# Fitting a nanobody to a Heimdallarchaeum NIPSNAP protein

A site that mixes charged, polar and greasy side chains asks a binder to supply hydrogen-bond partners and nonpolar cover within a very small space. That was the problem on this NIPSNAP domain-containing protein from Heimdallarchaeum, where a short helix and its flanking loops lie beside a patch of β-strands. The binder was a 120-residue nanobody. All structures were predicted, and every verdict on binding came from computed assessments of their interfaces, not from measurement.

Target sequence (possibly one domain of the protein): MSKKPGIYYIVMFDWPEEVSSELSKKVREFHELVEKALWIREIVAASGGIGIGATSIWLFWLQDYTDLNKLLRSEEEISKFYHEWTKEMQNVETMVREEVIFV

Starting nanobody: QVQLQESGGGLVQAGGSLRLSCAASGSGFRFLIMGWYRQAPGKQRELVAAISINGGTYYANSVKGRFTISRDNAANTVYLQMNSLKPEDTAVYYCNVLAYSDARGLREYWGQGTQVTVSS

Modelled complex:
Amino acid sequence: MSKKPGIYYIVMFDWPEEVSSELSKKVREFHELVEKALWIREIVAASGGIGIGATSIWLFWLQDYTDLNKLLRSEEEISKFYHEWTKEMQNVETMVREEVIFV
Amino acid sequence: QVQLQESGGGLVQAGGSLRLSCAASGSGFRFLIMGWYRQAPGKQRELVAAISINGGTYYANSVKGRFTISRDNAANTVYLQMNSLKPEDTAVYYCNVLAYSDARGLREYWGQGTQVTVSS
Repeated sequence: MSKKPGIYYIVMFDWPEEVSSELSKKVREFHELVEKALWIREIVAASGGIGIGATSIWLFWLQDYTDLNKLLRSEEEISKFYHEWTKEMQNVETMVREEVIFV
Repeated sequence: QVQLQESGGGLVQAGGSLRLSCAASGSGFRFLIMGWYRQAPGKQRELVAAISINGGTYYANSVKGRFTISRDNAANTVYLQMNSLKPEDTAVYYCNVLAYSDARGLREYWGQGTQVTVSS
């Protein structure tokens, strides 16, 4: 059986014009931490393409708003990395979408 | 538009208790995450506790075991029960909400703050 319908937390952003090796390493570490977190169903990272808006998107598939609270507002390492990541990126915009179920 | 009405602050002796309340209102908004931040003189604003619409809670390590956050989803009201208060808990406490609407997306809103003073 598939998992219960969840939510998508979407972060759209641009990389800064200058990306140090330190920043690149920190972003890789954050992505690895997210991929290992059992309470995050999936991370999709995409960049480039055609259209209006930011060039990069990270999509977090979460169970519900308790997990979003954990990502955004806990003292856990992943929440601290999340906030460091968004401070370093440019033009950051966020949104939430609830998964649609067709019956 | 979102409005936040805070109450419950004041002066209390060390070891005492206070209960903060914050009622959120706004047509068309869902209040997904509600919580409290605090700021003491000369310090940066810090998270105290947060609770999601689904009931999951998070606490700063400095308040775990002493503070309890809860919410009434029907009233869109968040409560912070503060027990075993210490002088270090003295700060302005700010209600904070992450609210969603179709028209505005996910937006963060802040209360005006309420003073909590714990005397030794």

Numbering runs sequentially along each chain, without an antibody scheme. In the starting model, the nanobody's CDR2 lay against target D64, Y65 and T66, at the beginning of the helix. Target R73, in the loop after it, met side chains from all three CDRs and the framework. Each variant below added one nanobody mutation to the current lead and was compared with that lead.

1. N96D, in CDR3, was expected to make little difference, and the starting design stayed in place. The asparagine had hydrogen-bonded to target R73. Aspartate could in principle turn that into a salt bridge, but the variant could not be placed reliably on the target, so whether one formed was unknown.

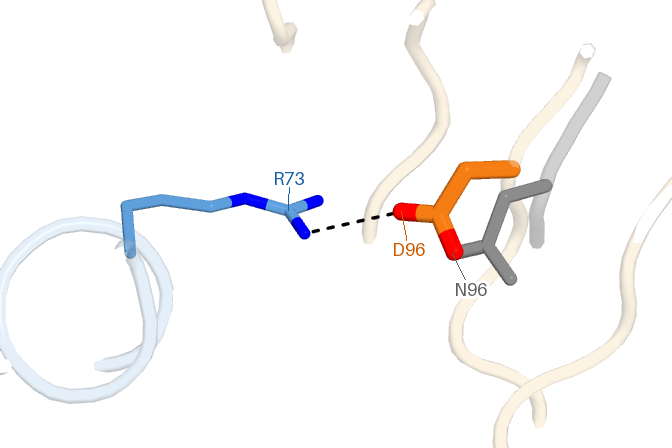
N96D beside target R73, with the old side chain in gray, the new one in orange and target residues in blue. Throughout, dashed lines are the polar contacts of just the one model drawn; the text goes by what most predictions agree on, which may be fewer bonds.

2. I51A, in CDR2, left predicted binding about where it was and was not kept. Isoleucine had only grazed target N69, and alanine made no consistent contact. Nanobody I33 lost its packing on target L68 and R73, and nanobody N54 its packing on Y65, so some contacts could evidently come and go without changing the verdict.

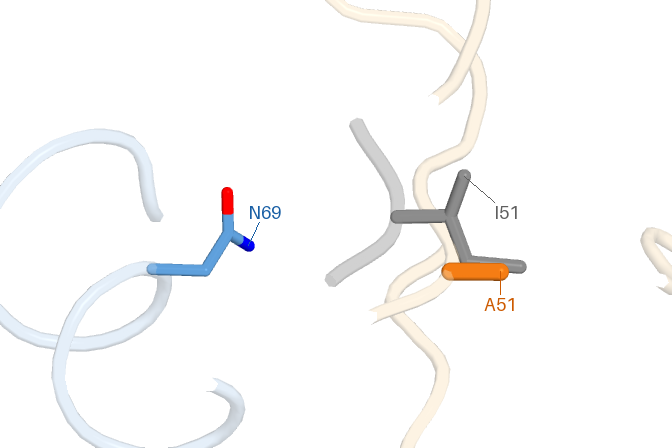
I51A with target N69.

3. N54G, also in CDR2, was expected to hurt and was dropped. The asparagine had rested on target D64 and Y65 and hydrogen-bonded to the Y65 backbone. Glycine has no side chain for either job and makes a loop more flexible. Either could have mattered, though the variant's pose was too uncertain to tell.

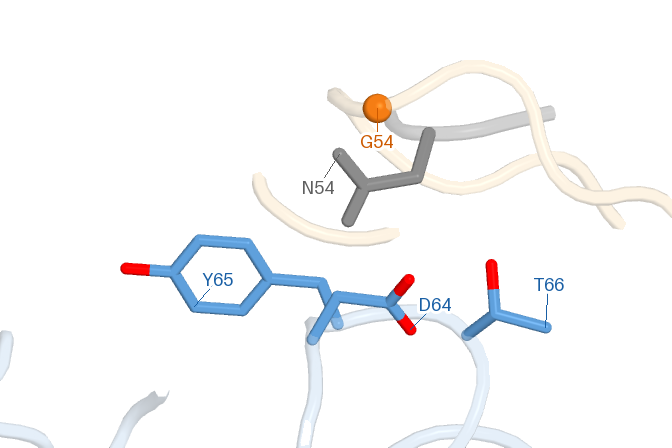
N54G with target D64, Y65 and T66.

4. T57S was expected to help, and this CDR2 variant became the current lead. Threonine had made no regular contact, while serine just brushed target N69. Next door, the backbone of nanobody G56 gained a hydrogen bond to N69, although nanobody I33 stopped packing on R73. Removing a methyl group may have let the loop settle better against the helix.

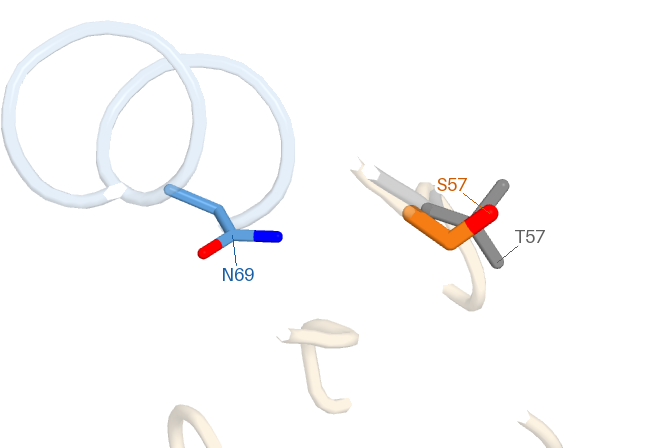
T57S with target N69.

5. L106K, in CDR3, was expected to hurt badly, so leucine stayed. It had packed against target M95 and V96 on the strand patch, whereas the lysine variant had no dependable pose. A charged amine is costly to pull out of water onto nonpolar side chains, which was a plausible cause.

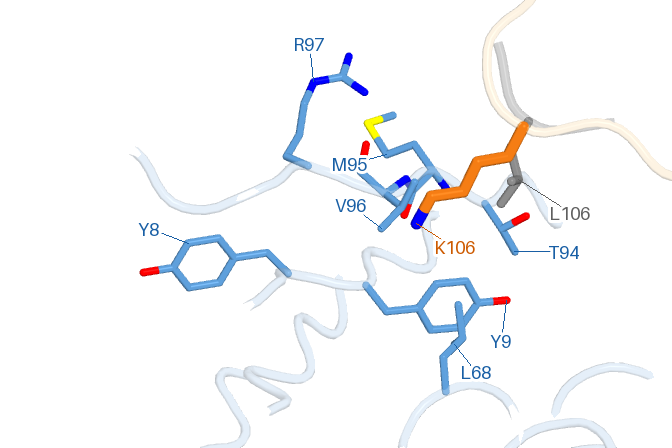
L106K, laid onto the earlier design's pose, with target residues including Y9, L68, T94, M95 and V96.

6. With Y100N, another CDR3 mutation, the model expected a gain, and the variant took over as the current lead. Tyrosine had made only glancing contact with target V96, but the smaller asparagine packed against it. Nanobody L106 also reached target T94, and nanobody Y58 reached T66. Since asparagine is no natural partner for valine, the benefit more likely came from shedding bulk and letting nearby residues adjust.

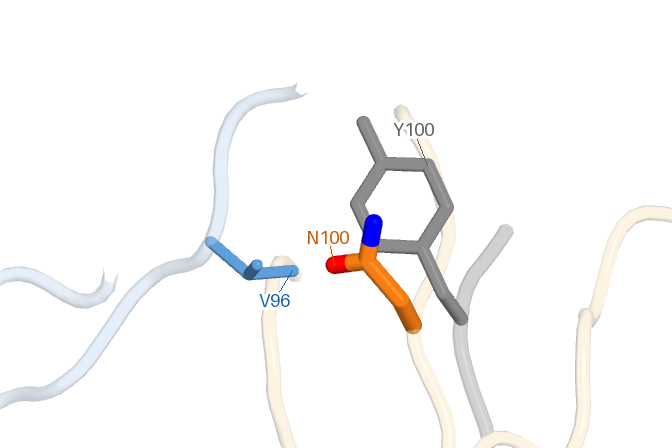
Y100N with target V96.

7. L106F was expected to help and joined T57S and Y100N in the current lead. By this stage the CDR3 leucine lay on target Y9, T94 and M95, and phenylalanine lay instead on Y9, L68 and V96. Nanobody L98 gained packing on target R73, while nanobody N100 left V96. A broad, uncharged ring seemed to suit this largely hydrophobic patch, where it could touch both strands and helix.

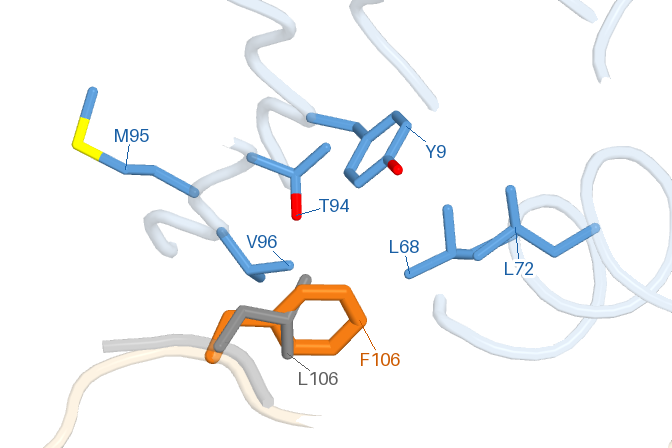
L106F with target Y9, L68, L72, T94, M95 and V96.

8. A large setback was predicted for L98F, in CDR3, and it was discarded. Leucine had packed on target R73. Phenylalanine kept that contact and added L72, and nanobody S52 gained packing on T66. In the framework, however, L47 lost target S74 and N61 lost its backbone hydrogen bond to target E75. The ring may have pushed that side of the nanobody away, at a cost its extra contacts did not repay.

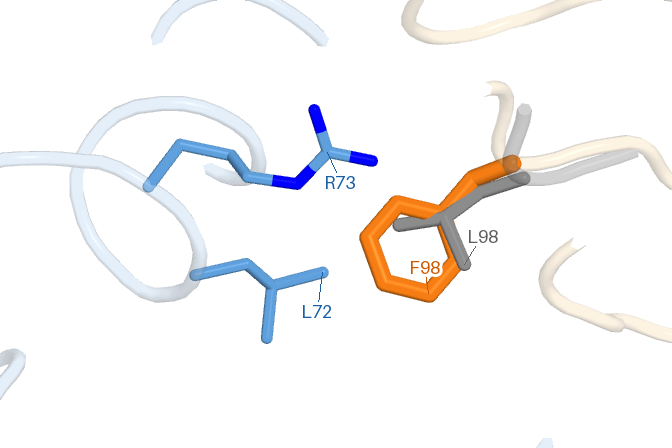
L98F with target L72 and R73.

9. A50E, at the start of CDR2, was expected to hurt severely and went no further. Alanine had packed on target R73 while its backbone hydrogen-bonded to N69. Glutamate near an arginine looks attractive on paper, but no trustworthy complex emerged. There may simply have been no room for a long, charged side chain where a methyl group had fitted.

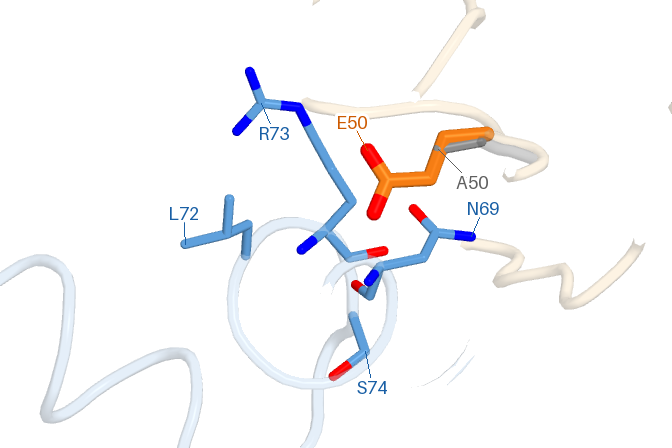
A50E, laid onto the earlier design's pose, with target N69, L72, R73 and S74.

10. G55M, in the CDR2 turn, came out roughly neutral in the prediction, and the current lead kept its glycine. Both residues merely skimmed target T66, and nanobody L47 lost its contact with S74 in the variant. Methionine apparently found no surface to cover, so its hydrophobic bulk added little.

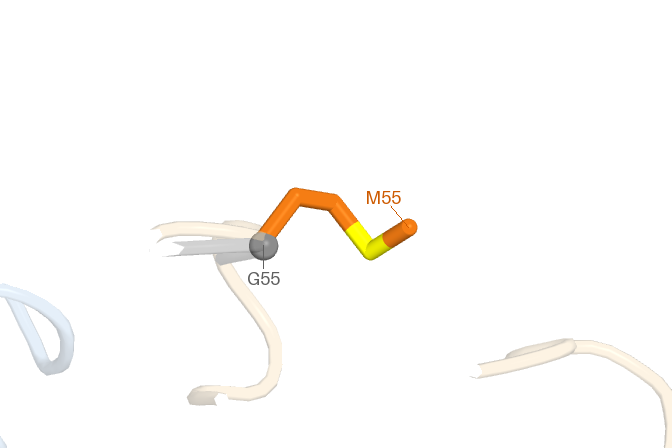
G55M, with no target residue close enough to be drawn.

11. N54G, tried again on the current lead, was expected to hurt a great deal and was set aside. Asparagine's packing on target D64 and Y65 and its hydrogen bond to the Y65 backbone gave way to a faint touch on T66. Nanobody S52 also lost its hydrogen bond to the T66 backbone, suggesting that N54 helped position its CDR2 neighbor as well as gripping the target.

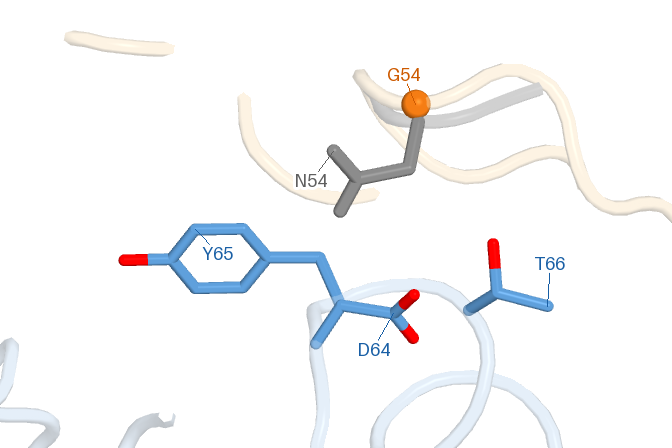
N54G with target D64, Y65 and T66.

12. For N54Q, the expected harm was large, and asparagine remained. Glutamine reproduced the packing on target D64 and Y65 and the hydrogen bond to the Y65 backbone. As with glycine, though, the bond from nanobody S52 to the T66 backbone disappeared. One extra methylene may have displaced the loop, which would mean that this position needed asparagine's length as well as its amide.

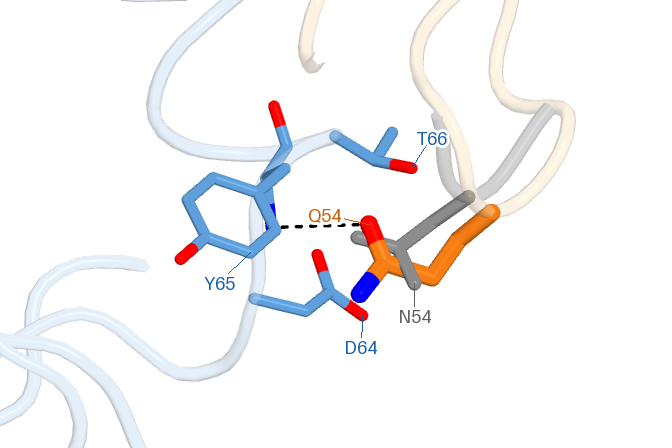
N54Q with target D64, Y65 and T66.

13. L32Y, in CDR1, was expected to hurt substantially and was not adopted. Leucine had packed against target Y65, but with tyrosine the model could not settle on a binding pose. Nanobody S52, I53 and N54 already surrounded Y65, so crowding by a larger, stiffer side chain was one possible explanation.

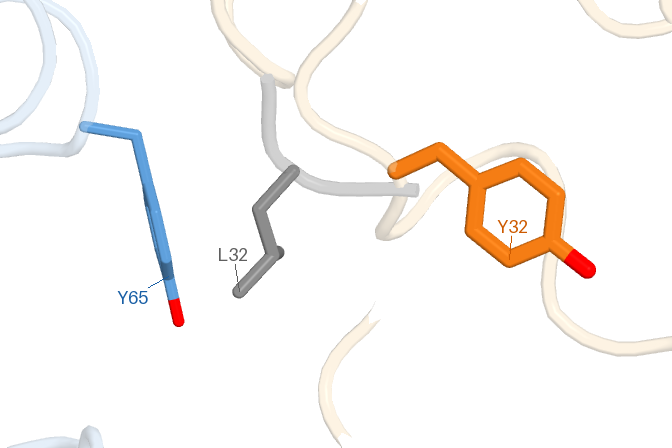
L32Y with target Y65.

14. The model expected Y58T, in CDR2, to help, and it was carried into the current lead. Tyrosine had lain across target N69, K70 and S74. Threonine gave up N69, retained K70 and S74, and both packed on R73 and hydrogen-bonded to its backbone. The shorter side chain probably placed its hydroxyl at a better distance from the loop following the helix.

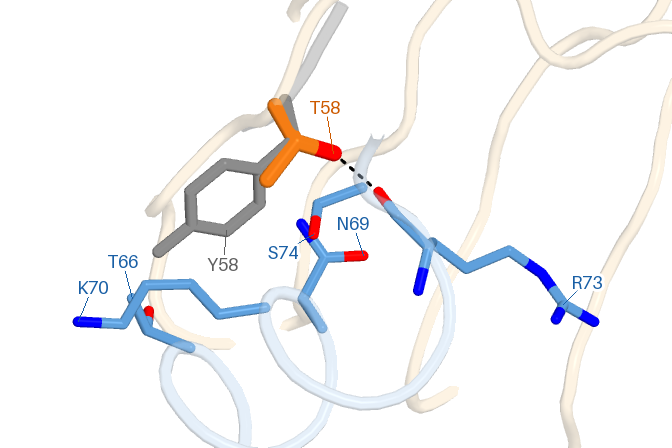
Y58T with target T66, N69, K70, R73 and S74.

15. R30Y, in CDR1, was expected neither to help nor to hurt appreciably, so arginine stayed. Its salt bridge to target E98 vanished, and tyrosine found no lasting contact in exchange. That ion pair may have been worth little, as is common when water competes for both charges.

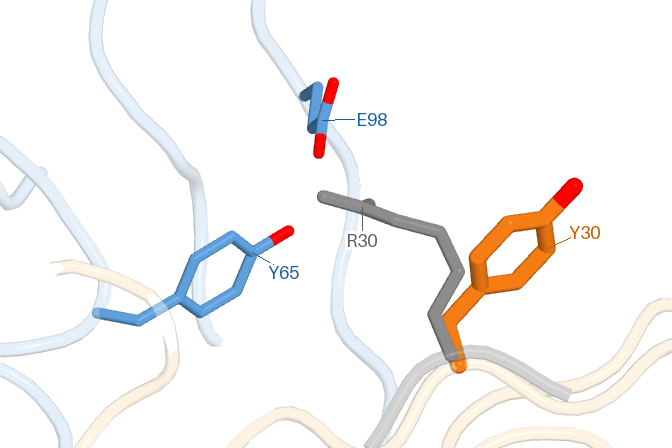
R30Y with target Y65 and E98.

16. F106D was expected to hurt, and the current lead retained phenylalanine. The CDR3 ring, now resting on target Y9, T94 and V96, was replaced by a short carboxylate that packed only on M95. Nanobody L98 also lost its contact with R73. Together with the lysine result, this suggested that the patch preferred nonpolar cover to a charge of either sign.

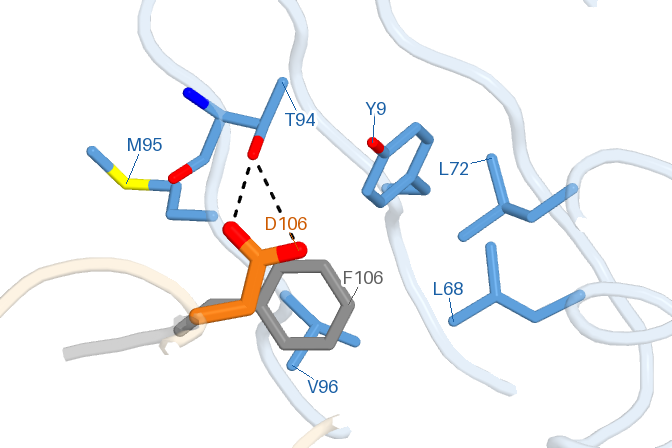
F106D with target Y9, L68, L72, T94, M95 and V96.

17. S52D, in CDR2, was expected to hurt sharply and was left out. Serine had packed on target Y65 and hydrogen-bonded to both the side chain and backbone of T66. Aspartate kept all of this and added packing on T66 and N69, while nanobody F106 gained M95. But nanobody N54 lost its packing on D64 and Y65 and its hydrogen bond to the Y65 backbone. The larger residue may have dislodged N54, or its charge may have been unwelcome near target D64.

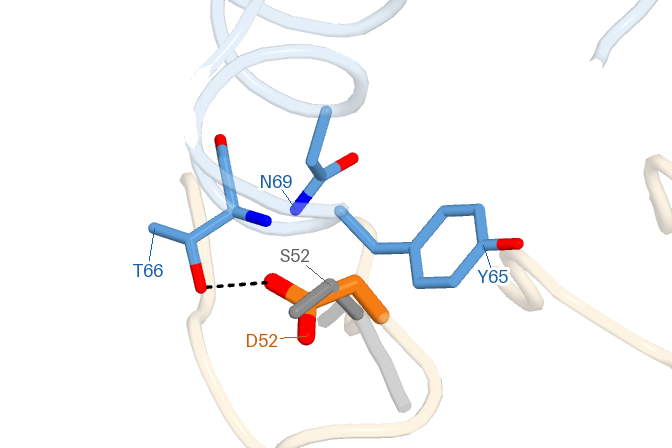
S52D with target Y65, T66 and N69.

18. R30V brought no real change in expected binding and was not retained. Valine could not replace the CDR1 arginine's salt bridge to target E98 and formed no persistent contact of its own. With two very different substitutes tolerated, that bridge appeared dispensable.

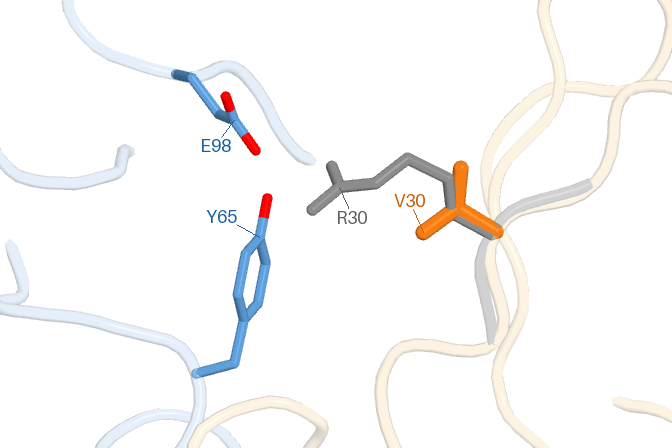
R30V with target Y65 and E98.

The best design overall was variant 14, carrying T57S/Y58T/Y100N/L106F. It was predicted to bind far better than the starting nanobody, and its interface was modelled with confidence.

Final nanobody: QVQLQESGGGLVQAGGSLRLSCAASGSGFRFLIMGWYRQAPGKQRELVAAISINGGSTYANSVKGRFTISRDNAANTVYLQMNSLKPEDTAVYYCNVLANSDARGFREYWGQGTQVTVSS

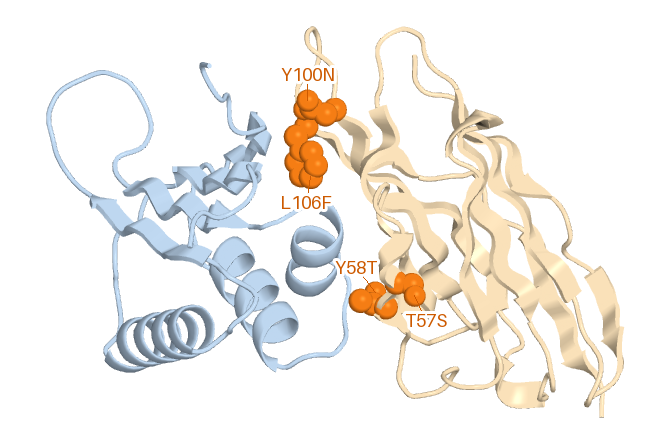
The whole final complex, with the target in pale blue, the nanobody in pale orange and side chains that differ from the start as orange spheres.

At the beginning of the target's helix, D64 to T66, the predictions favored short, neutral hydrogen-bonding side chains: nanobody S52 and N54. They seemed to work as a pair, since changing either could cost the other a hydrogen bond. Beside them, leucine suited position 32 better than tyrosine for covering target Y65.

From target N69 to S74, the models preferred compact residues, with alanine at nanobody position 50, serine at 57, threonine at 58 and leucine at 98. Target R73 was held by hydrogen bonds from nanobody Y37, T58 and N96 and a salt bridge from E108, although Y37 and E108 were never varied. Extra acids nearby brought no predicted gain, being about neutral at position 96 and very costly at 50.

On the strand patch around target Y9, T94 and V96, the predictions favored a large hydrophobic side chain, with phenylalanine the best of those tried at nanobody position 106, and the smaller asparagine over tyrosine at 100. Positions 30, 51 and 55 tolerated the changes made there. The things to avoid, by these models, were charge at 50, 52 or 106, aromatic bulk at 32 or 98, and shortening or lengthening the side chain of N54.